# Fitting a minibinder to a glutaredoxin domain

The target is a glutaredoxin domain-containing protein: MTFQITVYSKSACPQCDSAKKLLQSRSLPFEEIKIDDEAERLAFYAKCGPSVRQMPQIFINNQRVGGLAGLQAALAQISQ

The starting design is a 68-residue minibinder: GSKKERKERMKRRLRRRFRRRLRRKVRAGEVSPRQRRRMARRFERALERLTPEQENAGKAIILIILAA

The site spans a target helix running through Gly70, Ala74 and Gln77, a strand carrying Gln63, Arg64 and Val65, and the N-terminal Met1 and Phe3. The binder lays its third helix across this surface, while its second helix reaches in toward target Gln77. All structures and outcomes here are computed rather than measured, so every effect on binding is a prediction.

Each round makes one swap in the running best, which at first is the starting design. Swaps always name binder residues.

## The binder's ends and the target strand

Round 1 makes p.Ala68Pro at the binder's C-terminus, where alanine has no lasting contact with the target. In simulations of the complex, the variant is predicted to bind more favorably and becomes the running best. Pro68 rests against target Met1, and its ring probably offers both extra nonpolar surface and a stiffer chain end.

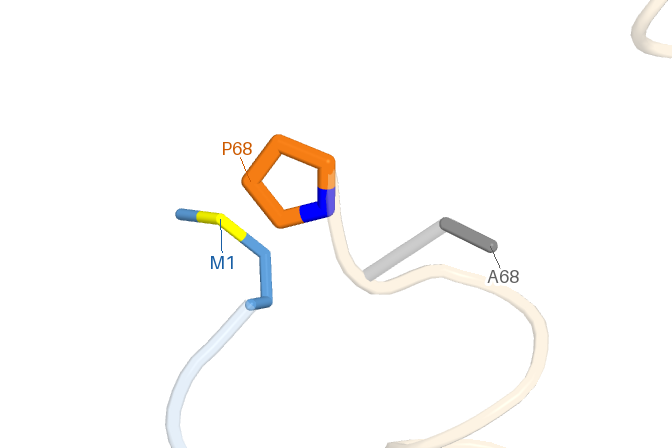
The p.Ala68Pro swap beside target Met1, with the old binder overlaid on the new pose, the old side chain gray, the new one orange and the target blue. In every panel, a dashed line is a polar contact in that particular model; some don't hold up in repeat predictions, and the text doesn't count them.

Round 2 makes p.Asn56Ser in the third helix, where asparagine hydrogen-bonds to target Gln63 and touches Arg64 and Val65. The predicted grip tightens, and the swap is kept. Serine retains the Gln63 bond, gives up the Val65 contact and adds a hydrogen bond to the Arg64 backbone. A shorter polar side chain may fit the strand's edge more comfortably.

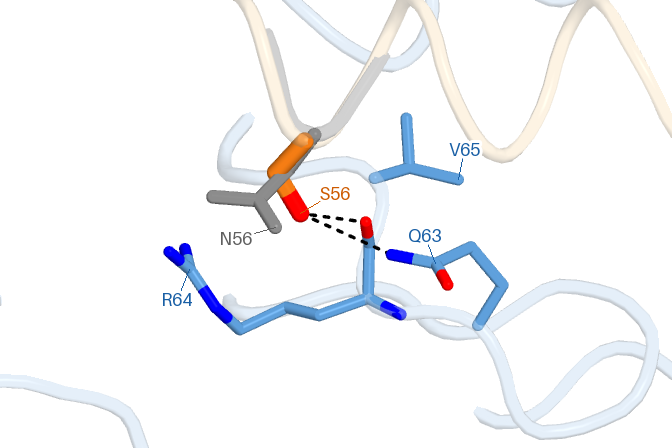
The p.Asn56Ser swap with target Gln63, Arg64 and Val65.

Round 3 makes p.Lys3Arg in the first helix, where lysine makes no consistent target contact. Placed in the running best, it leaves predicted binding about where it was and is not kept. Arginine also stays unengaged, so this looks like an exchange of positive charges outside the interface.

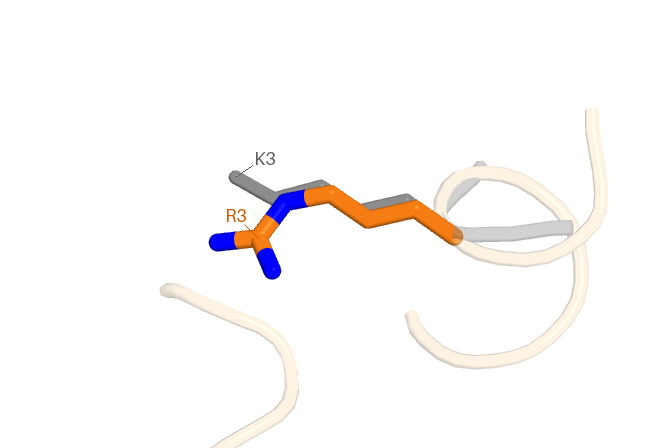
The p.Lys3Arg swap, with no target residue near enough to draw.

Round 4 makes p.Lys59Leu in the third helix, where lysine lies against target Gln63. The variant is predicted to bind far less favorably than the running best, so lysine stays. Leucine still touches Gln63, and the contacts do not explain the loss. A branched hydrocarbon may be a poor neighbor for that polar amide.

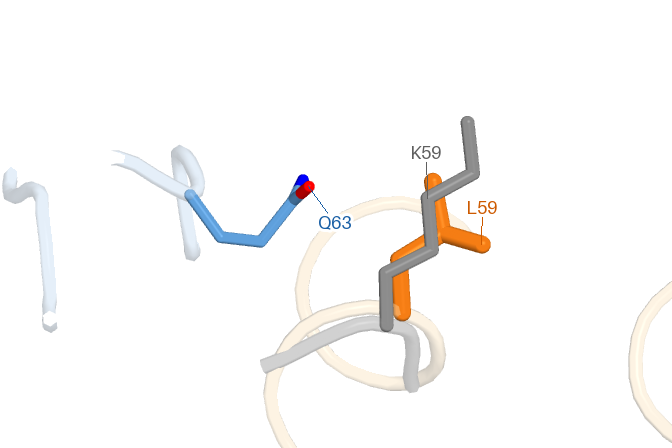
The p.Lys59Leu swap beside target Gln63.

Round 5 tries p.Lys59Asn on the same lysine beside target Gln63. The modelled grip loosens, and the swap is dropped. Asparagine keeps that contact and binder Ser56 gains a hydrogen bond to the target's Val65 backbone, but binder Ala46 leaves target Gln77. Polarity alone apparently cannot replace lysine's reach or charge.

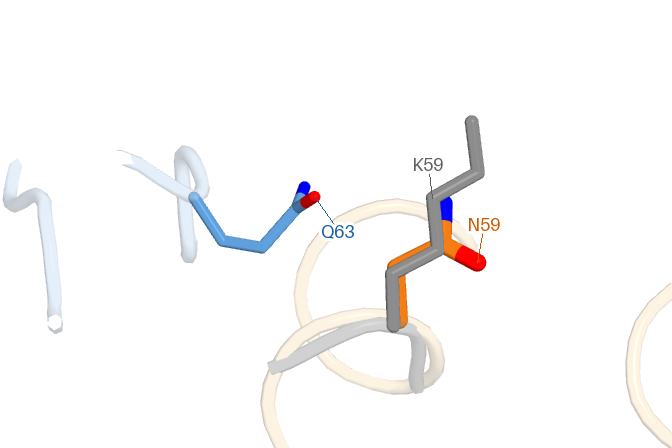
The p.Lys59Asn swap beside target Gln63.

## The target helix and its neighboring strand

Round 6 makes p.Ile61Trp in the third helix, where isoleucine sits against target Ala74 and Gln77. The swap shifts predicted binding very unfavorably and is discarded. The variant has no reliable bound arrangement from which to read contacts. Plausibly, the indole is too large for the space between the helices.

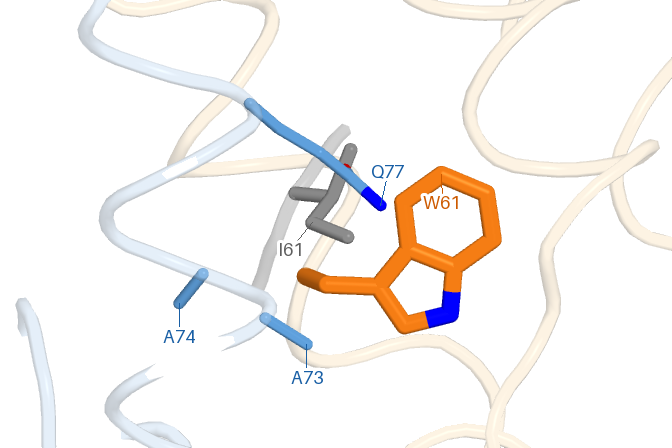
The p.Ile61Trp swap with target Ala73, Ala74 and Gln77.

Round 7 makes p.Ala57Leu, a turn earlier, where alanine meets target Gly70. In simulations, this variant is predicted to bind less favorably, and alanine stays. Leucine touches target Val65, Gly70 and Ala74 and makes a main-chain hydrogen bond with Arg64. However, binder Ile61 loses target Ala74 and binder Ala46 loses target Gln77, suggesting that the added bulk displaces its neighbors.

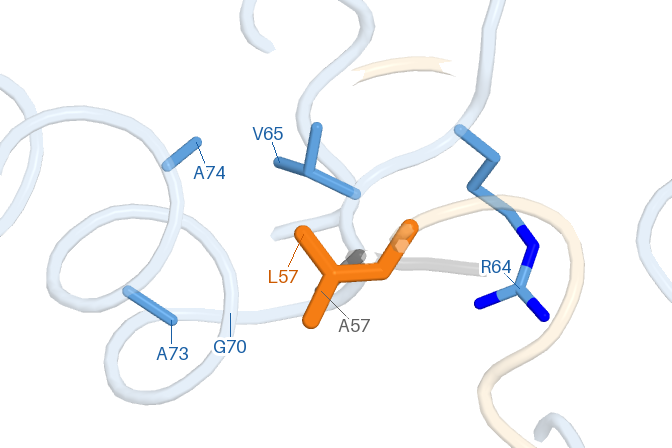
The p.Ala57Leu swap among target Arg64, Val65, Gly70, Ala73 and Ala74.

Round 8 makes p.Arg42Met in the second helix, where arginine hydrogen-bonds to the side chain and backbone of target Gln77. The predicted grip loosens sharply, and the swap is rejected. The binder can no longer be placed with confidence. Methionine's side chain is long but cannot donate hydrogen bonds, so the swap likely removes a polar anchor.

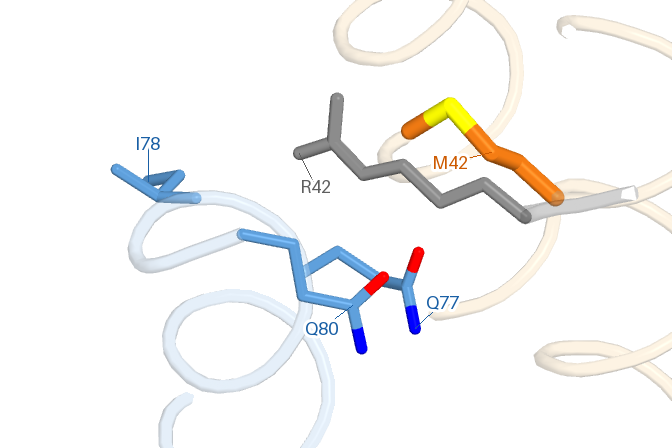
The p.Arg42Met swap near target Gln77, Ile78 and Gln80.

Round 9 makes p.Ile61Leu, returning to the isoleucine against target Ala74 and Gln77. Placed in the running best, it shifts computed binding very unfavorably and is dropped. The bound arrangement is again uncertain. Since leucine matches isoleucine in size, the position of the branch appears to matter, beyond any limit on bulk.

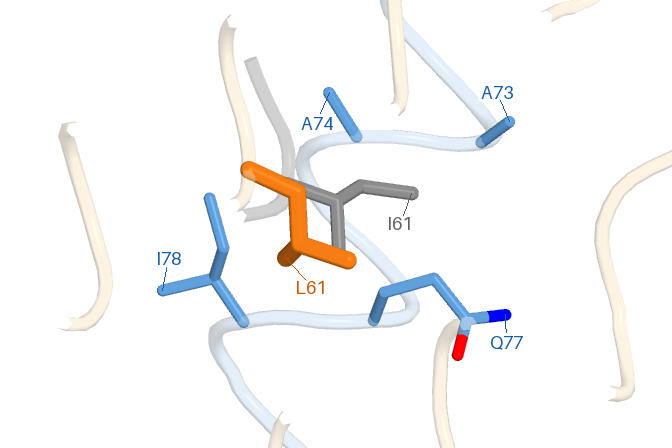
The p.Ile61Leu swap with target Ala73, Ala74, Gln77 and Ile78.

Round 10 makes p.Lys59Thr at the lysine that leans on target Gln63. The variant is predicted to bind less favorably and is set aside. Threonine still meets Gln63, but binder Ala57 moves from target Gly70 to Val65, and binder Ala46 and Pro68 lose their partners. A new hydrogen bond from the binder's Ser56 backbone to Gln63 evidently does not compensate. Leucine, asparagine and threonine are all shorter than lysine and uncharged, so either property could be responsible.

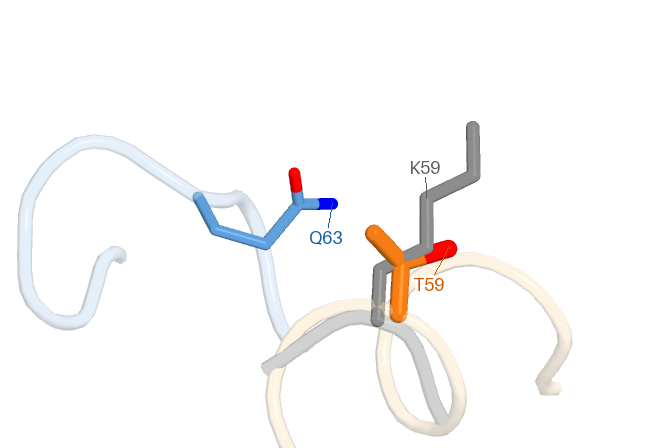
The p.Lys59Thr swap beside target Gln63.

## The rim around the binder's connecting loop

Round 11 makes p.Gln54Met in the loop before the third helix, where glutamine only grazes target Ala69 and Gly70. The predicted grip tightens, and this becomes the running best. Methionine settles onto Ala69, whose methyl group probably suits a flexible, nonpolar partner. Binder Ala46 slips off target Gln77 here too, so that contact seems dispensable.

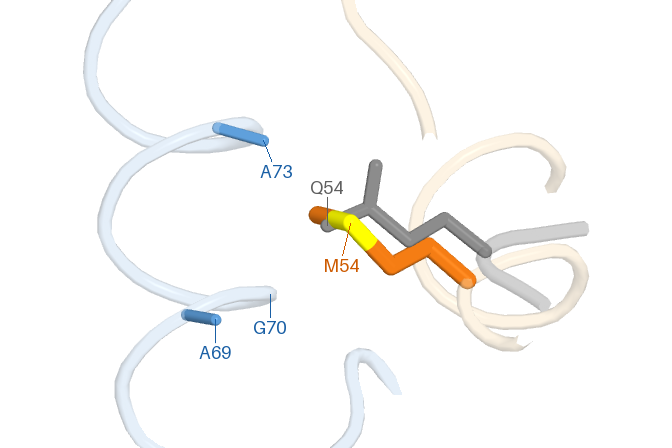
The p.Gln54Met swap with target Ala69, Gly70 and Ala73.

Round 12 makes p.Met54Val, replacing the new methionine on target Ala69. The swap shifts modelled binding unfavorably, so methionine stays. Valine touches Ala69 and Gly70, and the binder gains some packing along the target strand. Yet binder Ala57 loses the main-chain hydrogen bond it now makes with target Val65, while binder Ile61 and Leu63 leave target Ala73 and Asn61, respectively. Methionine's reach may let the third helix sit better.

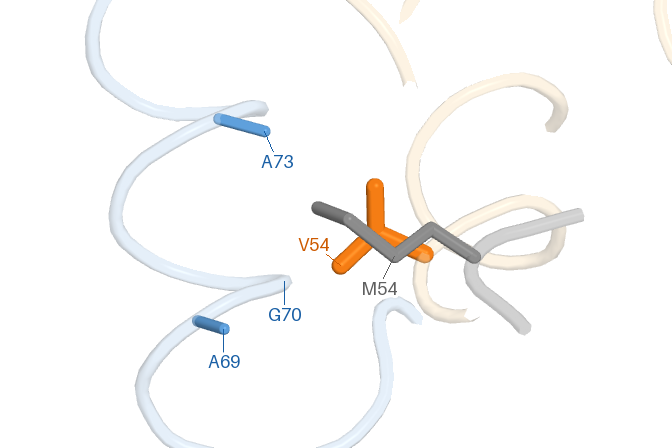
The p.Met54Val swap with target Ala69, Gly70 and Ala73.

Round 13 makes p.Ala46Val in the second helix, where alanine now just brushes target Gln77. In simulations, the variant is predicted to bind less favorably and is not kept. Valine reaches Gln77 and binder Ser56 gains hydrogen bonds to the strand, but binder Ala57 loses its Val65 bond and Gly70 contact, and binder Leu63 leaves target Asn61. Filling this gap may nudge the third helix out of position.

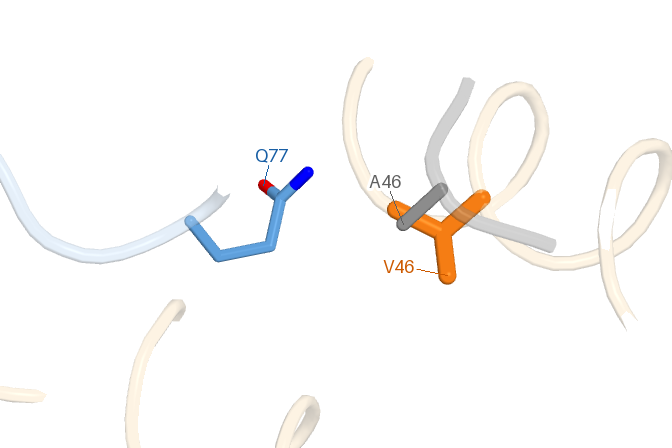
The p.Ala46Val swap beside target Gln77.

Round 14 makes p.Thr51Ser in the loop, where threonine has no persistent contact with the target. The predicted grip neither tightens nor loosens appreciably, and threonine stays. Serine finds no partner either. Binder Ala67 loses touch with target Met1, apparently at little cost.

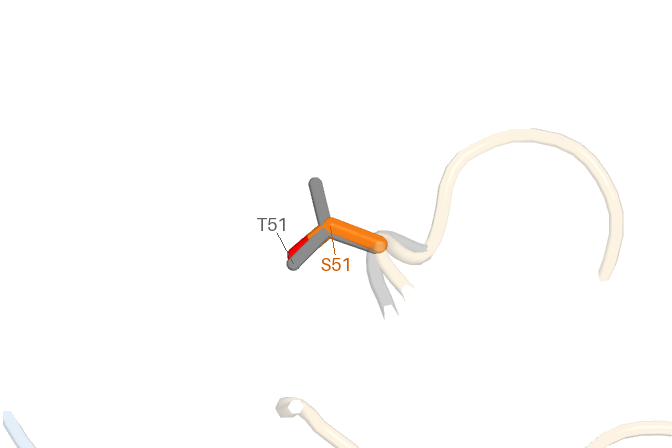
The p.Thr51Ser swap, with no target residue close enough to show.

## The center of the third helix's contact face

Round 15 makes p.Ile61Met, with isoleucine now resting on target Ala73 and Gln77. Placed in the running best, it shifts predicted binding unfavorably and is dropped. Methionine touches the same residues, so the contacts give no explanation. Taken with tryptophan and leucine, the result suggests a need for isoleucine's compact, beta-branched shape, which flexible methionine may partly imitate.

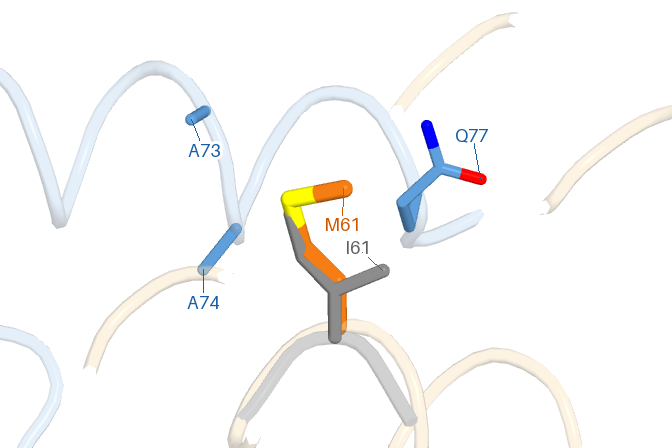
The p.Ile61Met swap with target Ala73, Ala74 and Gln77.

Round 16 makes p.Ile64Glu, where isoleucine nestles among target Phe3, Ala74, Gln77 and Ile78. The variant is predicted to bind far less favorably and is rejected. No dependable pose emerges. The likely problem is the cost of stripping water from a carboxylate to place it in a largely nonpolar patch.

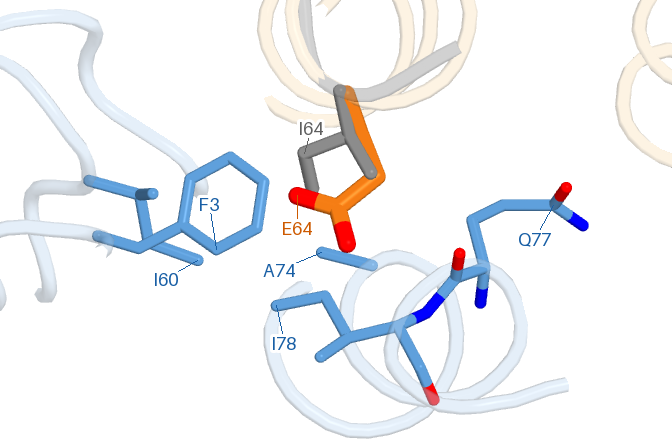
The p.Ile64Glu variant overlaid on the earlier design's pose, with target Phe3, Ile60, Ala74, Gln77 and Ile78.

Round 17 tries p.Ile64Leu against the same patch. The modelled grip loosens, and isoleucine stays. Leucine keeps target Phe3, Ala74 and Ile78 but misses Gln77. Binder Ser56 gains hydrogen bonds to the strand, while binder Ala57 loses its hold on target Val65 and Gly70, and binder Leu63 leaves target Asn61. The patch seems to select for shape as well as hydrophobicity.

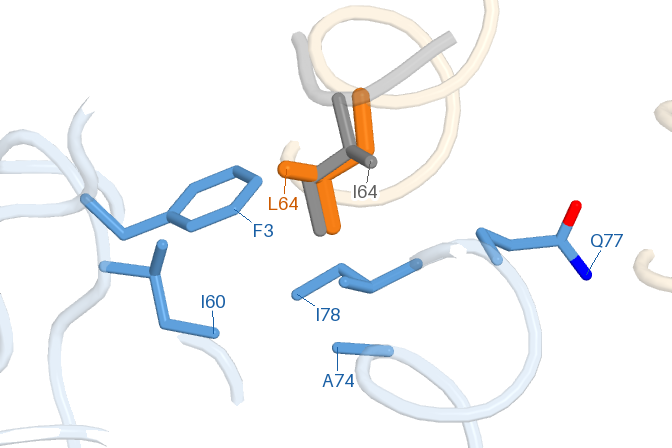
The p.Ile64Leu swap among target Phe3, Ile60, Ala74, Gln77 and Ile78.

Round 18 makes p.Ala57Val, where alanine touches target Gly70 and shares a main-chain hydrogen bond with Val65. The swap shifts predicted binding very unfavorably and is discarded. Valine touches Val65 but loses both original interactions. Binder Ser56 and Ala60 rearrange their strand contacts, and binder Ile61 leaves target Ala73. As with leucine, there is probably too little room, and branching beside the backbone may make matters worse.

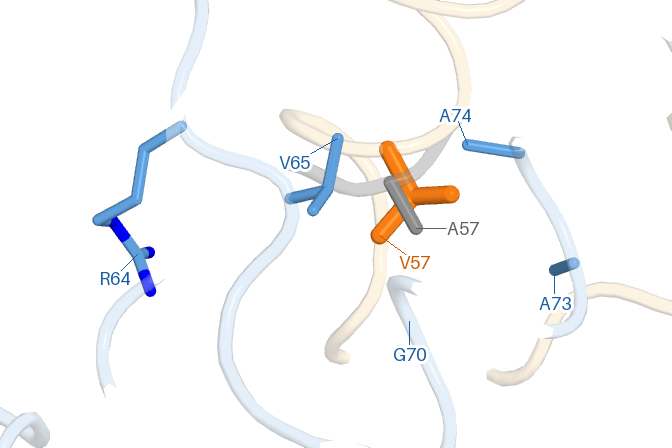
The p.Ala57Val swap among target Arg64, Val65, Gly70, Ala73 and Ala74.

## The whole interface

The best design overall carries p.Gln54Met + p.Asn56Ser + p.Ala68Pro and is predicted to bind far better than the start, with a confidently modelled interface.

Its sequence is: GSKKERKERMKRRLRRRFRRRLRRKVRAGEVSPRQRRRMARRFERALERLTPEMESAGKAIILIILAP

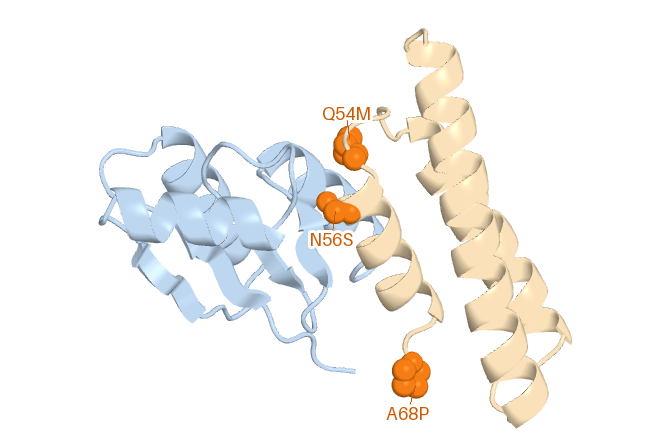
The whole final complex, with the target pale blue, the binder pale orange and the side chains that differ from the start as orange spheres.

The predictions favor a closely fitted third helix, with isoleucine at binder position 61 against target Ala73 and Gln77, and isoleucine at 64 in the patch around target Phe3 and Ile78. Binder position 57 does best with alanine, small enough to lie over target Gly70 while its backbone bonds to Val65. Flanking this core, the models prefer binder Arg42 donating hydrogen bonds to target Gln77, and the long, charged binder Lys59 beside target Gln63.

The predicted gains lie around the edges: flexible, nonpolar Met54 on target Ala69, small, polar Ser56 bonding to the target strand's backbone, and Pro68 against target Met1. Conservative swaps at binder positions 3 and 51 offer no clear benefit.

The predictions argue against extra bulk at binder positions 46 and 57, valine at 54, shorter neutral residues at 42 and 59, negative charge at 64, and even subtle reshaping of the isoleucines at 61 and 64. An added contact appears to help only when the third helix stays well seated.